Recognition of a bacterial pyridoxamine 5'-phosphate oxidase family protein by a minibinder

A tryptophan on a helix is the landmark of this site on a bacterial protein of the pyridoxamine 5'-phosphate oxidase family. Its broad ring offers both a nonpolar face and a hydrogen-bond donor to a partner, here a helical minibinder of 92 residues.

Target sequence: MVALPPEVVELIKDKGTLKLLATTDEHGNPHAVVKGSLTVLDDGHLAYRETLESSQTNSNLLRSIWFDKKVAVTIVGANRESYQIKGKPYRYVINGSLYKEFYLAARERGGPDSELAGVWLIAPEEVRTQSSKARKEEEERKHPHVRHYDRAVYLSREQSPR

Starting binder: DIIKKIDKAINALTNAFNELQDAGDSDKNEKLFKFFQALIRLLRLFRKLEFEGGDEKLVKRVRKTIIRIISKISKKMLKKIKEKFGVVIDFD

Predicted complex (target, then binder):
């Protein structure tokens, strides 16, 4: 398990951040869905509320925790900040104080008919930036010659009046 | 209704247990996973029964049934389930 950088934690907790969870089924087929309830706990685990026991995401996570498969979380902020977090399902919480906390929050938000199948905890193992700006800056630093041809073409097109 | 769902889940868990007992060495881990899935479903339904103020006699009966089924699997298999699945289960 790796510690998430503070800027990633802040982005995850921002309600405007898009959060996607990618899982695989028993045949390796990908499944990727938005998980708006995804957050990060004080101990560094990612947590999300699973409302539907029969969901493909829940099935994939149950198989993944049993067979040690990895999952991926992509977060995208309003300012094009983006990260991919790879990790493993750590626990599926269906009772106890953590479950009760999420259960009560779900009913407060959605009313007395709200359901909560359980809370998935995911242990982060790898974090990579996916933002276009950061990736471009890294590309130029690591491979400076690749970009020169493109810039030379654009600069020649923008020749000054002279 | 919750009672019917619990009865169906008990039957599914019993069937998964029987298939696990019949499994050969190559199938045993997959059958144990299927037992694990059925157990989690029953535990979730049981917790829902408890949270929504189910009849105390019914809650006690369902708890006893869960304990009885779990006692039929080996301690080694139960330990593997607990190690692979971070569910807090108290059936002492």
């Amino acid at each position: 398990m790796v510690a998430l950088p503070p800027e990633v934690v802040e982005l995850i907790k921002d309600k405007g951040t898009l959060k996607l969870l990618a899982t695989t089924d028993e045949h390796g087929n990908p499944h990727a869905v938005v998980k708006g309830s995804l957050t990060v706990l004080d101990d560094g685990h990612l947590a999300y509320r699973e409302t539907l026991e029969s969901s493909q995401t829940n099935s994939n996570l149950l198989r993944s925790i049993w067979f040690d498969k990895k999952v991926a979380v992509t977060i995208v902020g309003a300012n094009r900040e983006s990260y991919q977090i790879k990790g493993k399902p750590y626990r599926y919480v269906i009772n106890g104080s953590l479950y009760k906390e999420f259960y009560l929050a779900a009913r407060e938000r959605g009313g007395p008919d709200s359901e909560l199948a359980g809370v998935w905890l995911i242990a982060p193992e790898e974090v990579r930036t996916q933002s276009s700006k950061a990736r471009k800056e890294e590309e130029e630093r690591k491979h400076p010659h690749v970009r020169h041809y493109d810039r030379a073409v654009y600069l020649s097109r923008e020749q000054s009046p002279r | 209704d919750i009672i019917k769902k619990i009865d169906k889940a008990i039957n599914a868990l019993t069937n998964a247990f029987n298939e696990l007992q019949d499994a050969g060495d190559s199938d045993k881990n997959e059958k144990l996973f299927k037992f694990f899935q059925a157990l989690i479903r029953l535990l979730r339904l049981f917790r829902k029964l408890e949270f929504e103020g189910g009849d105390e006699k019914l809650v006690k009966r369902v708890r006893k049934t869960i304990i009885r089924i779990i006692s039929k699997i080996s301690k080694k298999m139960l330990k593997k389930i607990k190690e692979k699945f971070g569910v807090v289960i108290d059936f002492d």

The tryptophan, W66, belongs to a largely hydrophobic target patch with L62, I65 and F67. Beyond it lie Y92, I94 and the acidic E53, then a helix bearing Y99, Y103 and R107. The binder meets this surface mainly with its second and fourth helices. Each step changes the binder and compares it with the reference, the best design so far. All structures, and all verdicts on binding, come from computation rather than measurement.

Step 1 makes F36A, K48Q and F51Y, and the modelled interaction gets stronger. All lie in the second helix. A36 gives up the target's L62 but still touches W66, while Q48 trades a salt bridge with E115 for contact with Y103. Y51 keeps the old ring's contacts with target Y99, K100 and Y103, and its hydroxyl may suit these partly polar neighbors. The three changes go forward together.

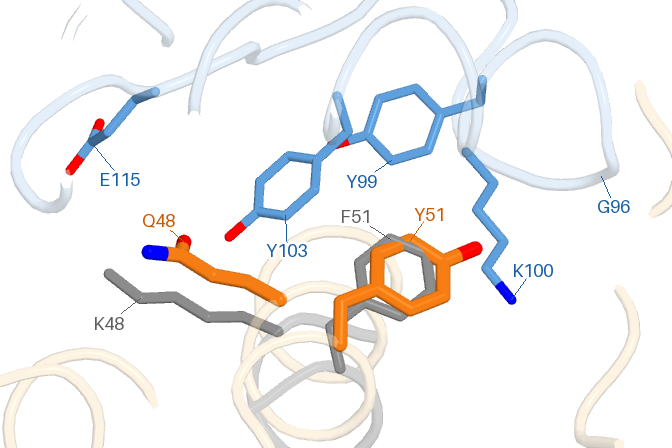
F51Y and K48Q near target G96, Y99, K100, Y103 and E115, with old side chains gray, new ones orange and target residues blue. Each close-up shows one of several predicted models, with close polar atoms joined by dashes; the text follows the consensus of the predictions, so the two can differ.

Step 2, N29Q with L32E, is predicted to boost binding. Both positions loosen their hold on the target's W66, the first losing a hydrogen bond and the second a hydrophobic contact. The benefit may be indirect, since in the fourth helix K80 gains a hydrogen bond to the backbone of W66, and K84 a backbone hydrogen bond with target Y92. This design becomes the reference.

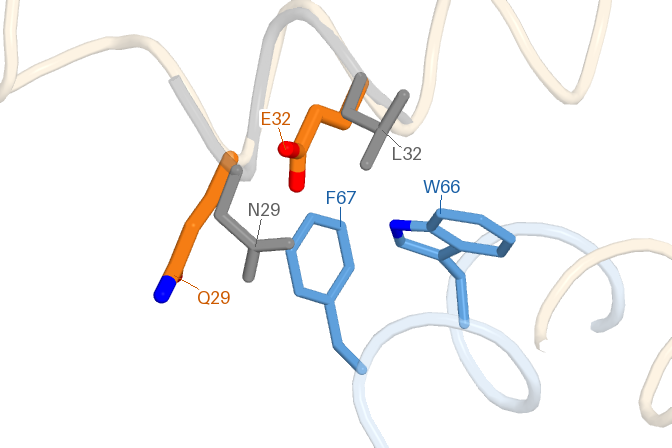
N29Q and L32E beside target W66 and F67.

In step 3, K8R, A9L, Q37I and E52L strengthen the modelled interaction. Positions 8 and 9, in the first helix, make no lasting target contact. I37 brings a branched hydrocarbon against target L62, and L52 rests against Y103 and R107 where glutamate made a hydrogen bond and a salt bridge. The binder's R44 also gains a hydrogen bond to Y92 and contact with I94 and Y99. No single change can be credited, and all four are kept.

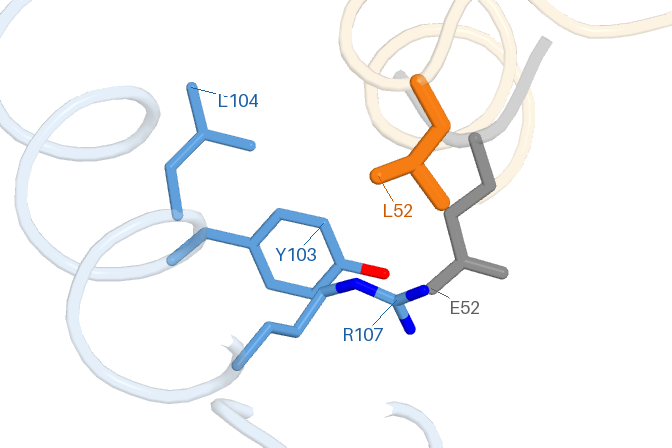
E52L beside target Y103, L104 and R107.

Step 4 introduces E30W, K80W and I81F, and predicted binding diminishes. W30 reaches target F67 but sacrifices the salt bridge with R63. W80 loses the hydrogen bond to the backbone of W66, and F81 loses steady contact with the target. Extra aromatic bulk seems a poor exchange for these interactions, and the reference stays.

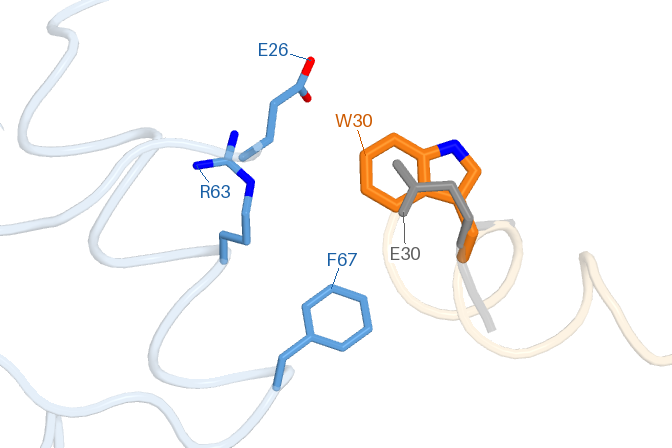
E30W with target E26, R63 and F67.

With F33S, R41K and M77V in step 5, the modelled interaction gets weaker. The binder's F33 spans target L62, R63, W66 and F67, whereas the small serine reaches only the aromatic pair. K41 lacks the salt bridge to E53, and V77 merely grazes W66. Any of these losses could contribute, and the changes are dropped.

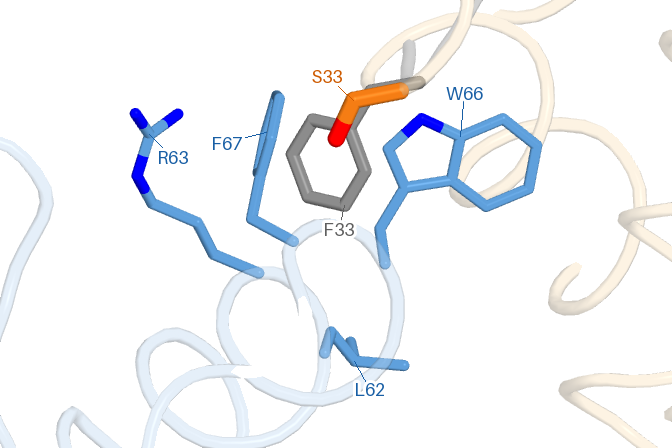
F33S against target L62, R63, W66 and F67.

Step 6 combines A36E, R41D and E83D, which are predicted to diminish binding sharply. D41 swaps a salt-bridge partner of target E53 for a like charge and loses contact, while E36 sets a carboxylate against W66. Both are plausible liabilities, and a new backbone hydrogen bond from D83 to target R91 does not rescue the design.

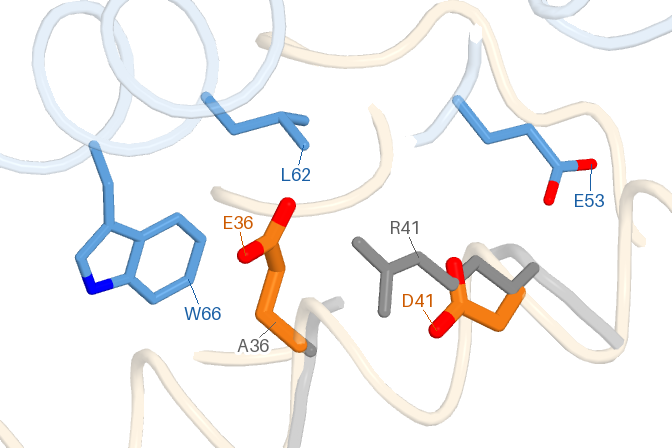
A36E and R41D near target E53, L62 and W66.

Step 7 brings E32V, R44P, Q48K and L52E, and the modelled interaction weakens. In the reference, R44 pairs with target E53, hydrogen-bonds to Y92 and the backbone of A117, and lies along I94 and Y99. Proline retains only I94 and may also distort the helix. K48 and E52 lose their hold on the Y103 region, although V32 gains contact with W66. None is retained.

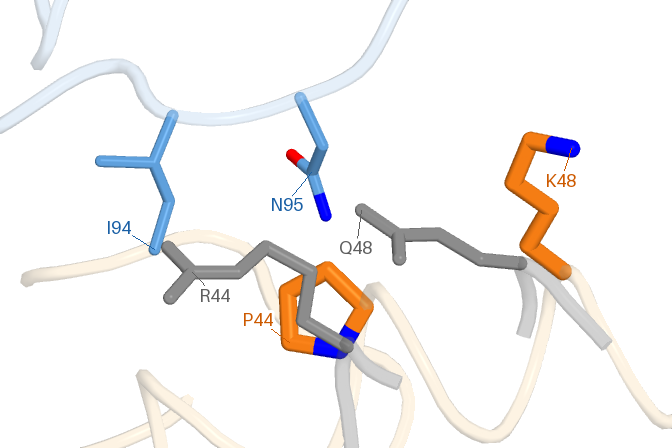
R44P and Q48K with target I94 and N95, the old binder laid onto the new pose.

For step 8, I37G, R44N, K80Y and V87S, the modelled interaction gets much weaker. Glycine leaves target L62, and S87, in the binder's terminal loop, leaves I94. N44 touches Y92 and I94 but lacks arginine's charge and reach, while Y80 forfeits the hydrogen bond to W66. The binder shifts position, perhaps because several supports go at once.

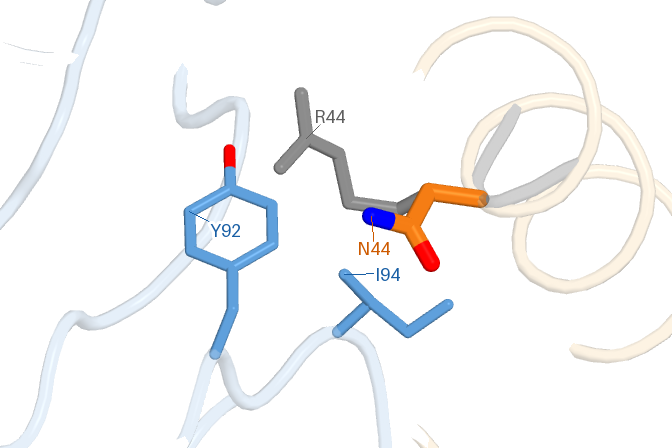
R44N near target Y92 and I94, the old binder laid onto the new pose.

Step 9 makes F33L, Q48H, L52D and V87I, and predicted binding falls steeply. L33 no longer reaches target L62, I87 slips off I94, and the unchanged R44 loses its hydrogen bond to Y92 and its contact with I94. H48 preserves glutamine's contacts, and D52 bonds to Y103 and R107. The poorer hydrophobic fit is therefore the likelier cause.

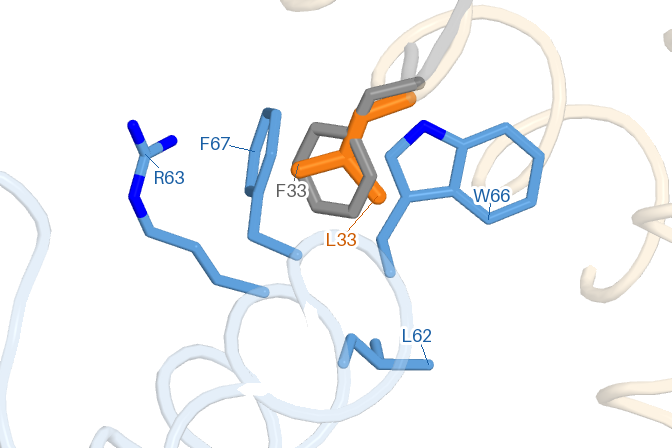
F33L against target L62, R63, W66 and F67.

In step 10, K64R and F91I leave predicted binding about the same. Neither binder position, in the third helix or the terminal loop, steadily touches the target before or after. The reference stands.

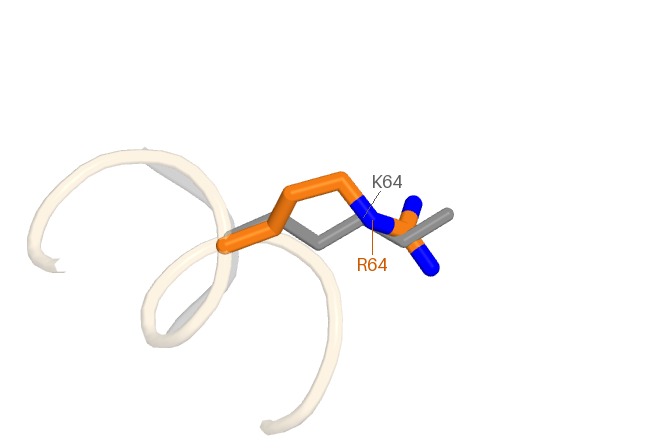
K64R, with no target residue close enough to draw.

Step 11, L45K with L78A, makes little difference to the modelled interaction. Position 78 stays off the interface, while K45 gains a salt bridge to target E115. Such a peripheral ion pair may be worth little in water, and neither change is adopted.

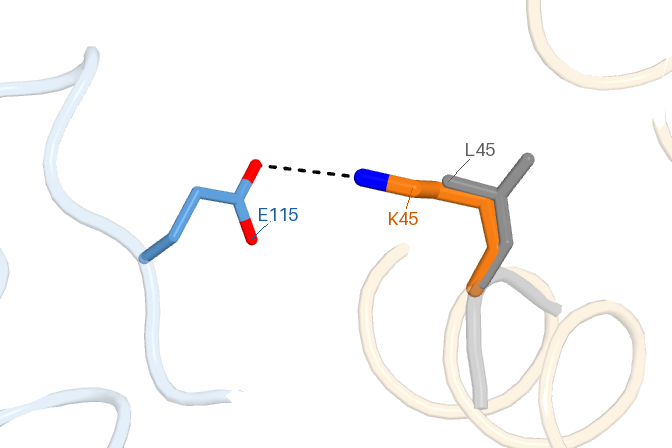
L45K beside target E115.

Step 12 pairs R44S with K84A, and the modelled interaction gets far weaker. Serine only brushes target I94, Y99 and A117, and arginine's salt bridge and hydrogen bonds vanish. A84 touches W66 instead of I65 and loses the backbone bond with Y92. The emptied site at 44 is a strong suspect, though not the only one.

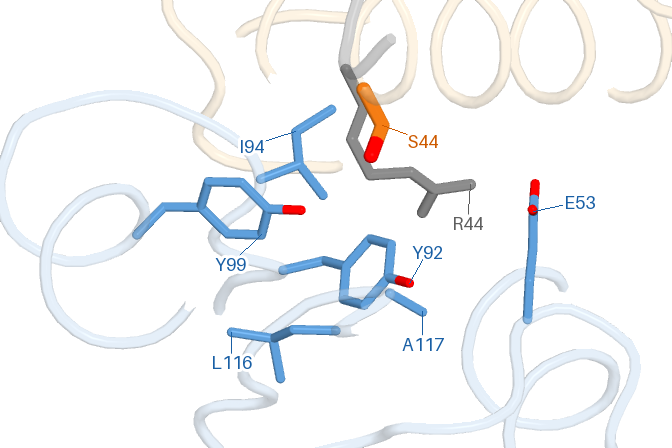
R44S among target E53, Y92, I94, Y99, L116 and A117.

Q29H, R41K, R44M and Q48I, in step 13, are predicted to diminish binding. H29 remains marginal. M44 is long enough to touch target E53, I94 and A117, but neither it nor K41 forms a salt bridge, and I48 gives up the hydrogen bond to Y99. Filling the space apparently cannot replace this polar chemistry, and the design is set aside.

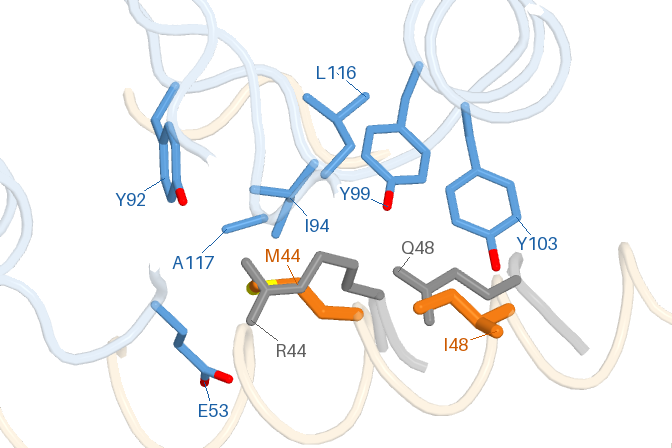
R44M and Q48I among target E53, Y92, I94, Y99, Y103, L116 and A117.

Step 14 makes L45K, L52D and V88P, and the modelled interaction holds level. K45 finds no steady partner this time, and P88 exchanges a backbone hydrogen bond with target N95 for simple contact. D52 again bonds to Y103 and R107, suggesting that this position accepts either polar or nonpolar chemistry. The reference is unchanged.

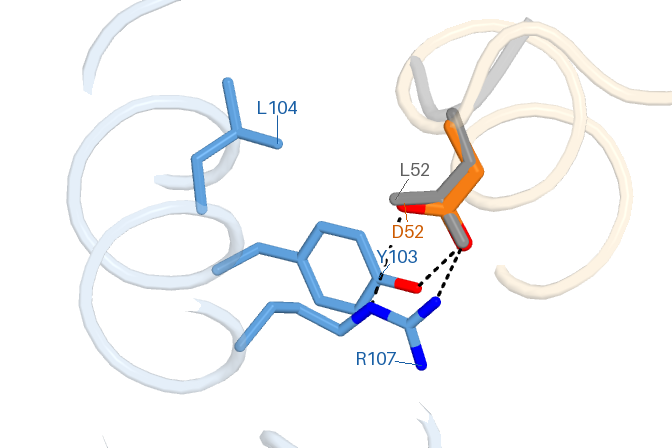
L52D beside target Y103, L104 and R107.

In step 15, R44W, Y51F and K84P greatly weaken the modelled interaction. W44 lies against target L62, Y92 and I94 without arginine's polar bonds. F51 loses tyrosine's hydrogen bond to the backbone of G96, along with its other contacts. P84, which has no amide hydrogen, loses the backbone bond with Y92. These losses probably compound one another.

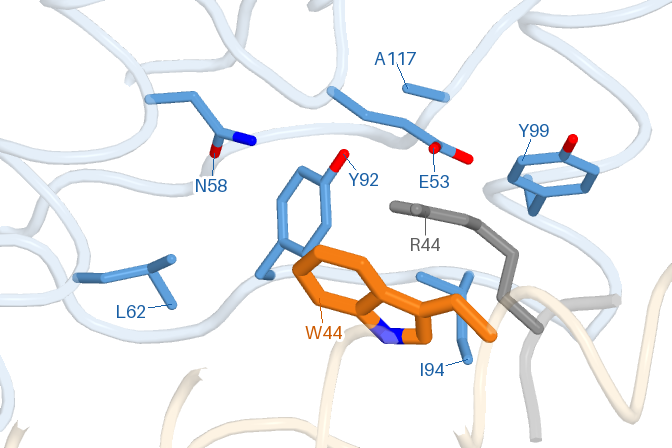
R44W among target E53, N58, L62, Y92, I94, Y99 and A117.

Step 16 introduces Y51Q, I81L and V87Q, which are predicted to diminish binding. Without a ring, Q51 scarcely reaches target Y99 and loses G96 and K100. L81 still meets W66, while Q87 trades I94 for a backbone hydrogen bond to N95. Reduced nonpolar contact is a plausible explanation, and the changes are discarded.

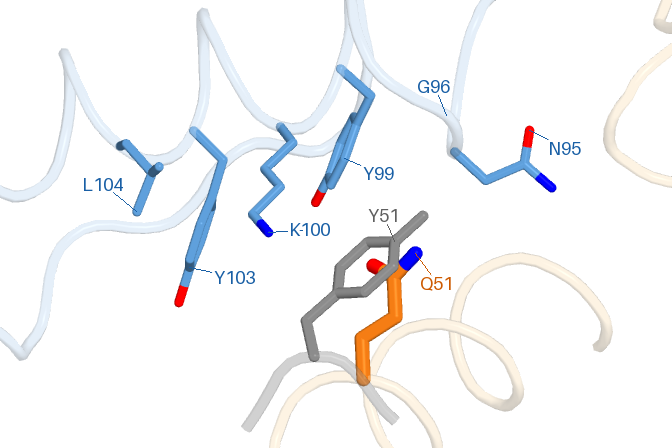
Y51Q near target N95, G96, Y99, K100, Y103 and L104.

The best design is that of step 3, carrying K8R, A9L, N29Q, L32E, F36A, Q37I, K48Q, F51Y and E52L. Its interface is modelled with confidence, and its predicted binding is far stronger than at the start.

Final binder: DIIKKIDRLINALTNAFNELQDAGDSDKQEKEFKFAIALIRLLRLFRQLEYLGGDEKLVKRVRKTIIRIISKISKKMLKKIKEKFGVVIDFD

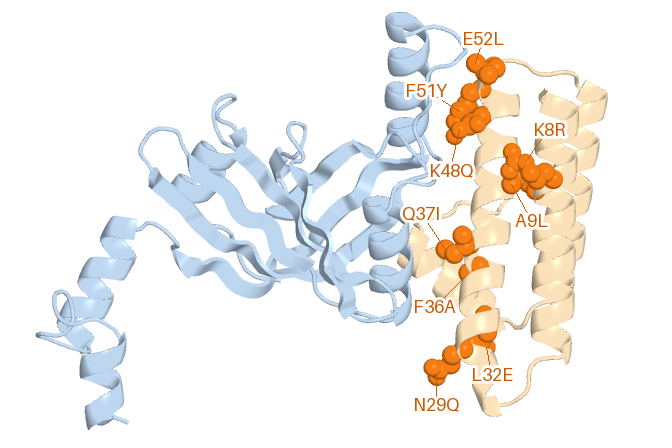
The final complex, with the target pale blue, the binder pale orange and side chains that differ from the start as orange spheres.

The predictions favor a binder that covers the target's L62 and W66 patch with phenylalanine at 33, a small residue at 36 and aliphatic side chains at 37, 77 and 81, edged by E30 pairing with target R63. In the middle they favor arginines at 41 and 44 facing target E53. Every design that replaces R44, whether with a small, aliphatic or aromatic residue, has weaker predicted binding, though always alongside other changes. Binder I40 and V87 cover I94, K80 and K84 bond to the target backbone, and Q48 and Y51 give hydrogen bonds and surface contact around Y99. Position 52 appears to tolerate leucine or aspartate. The predictions argue against an acid facing E53, crowding W66 with more rings, and shrinking residues 33, 44 or 51.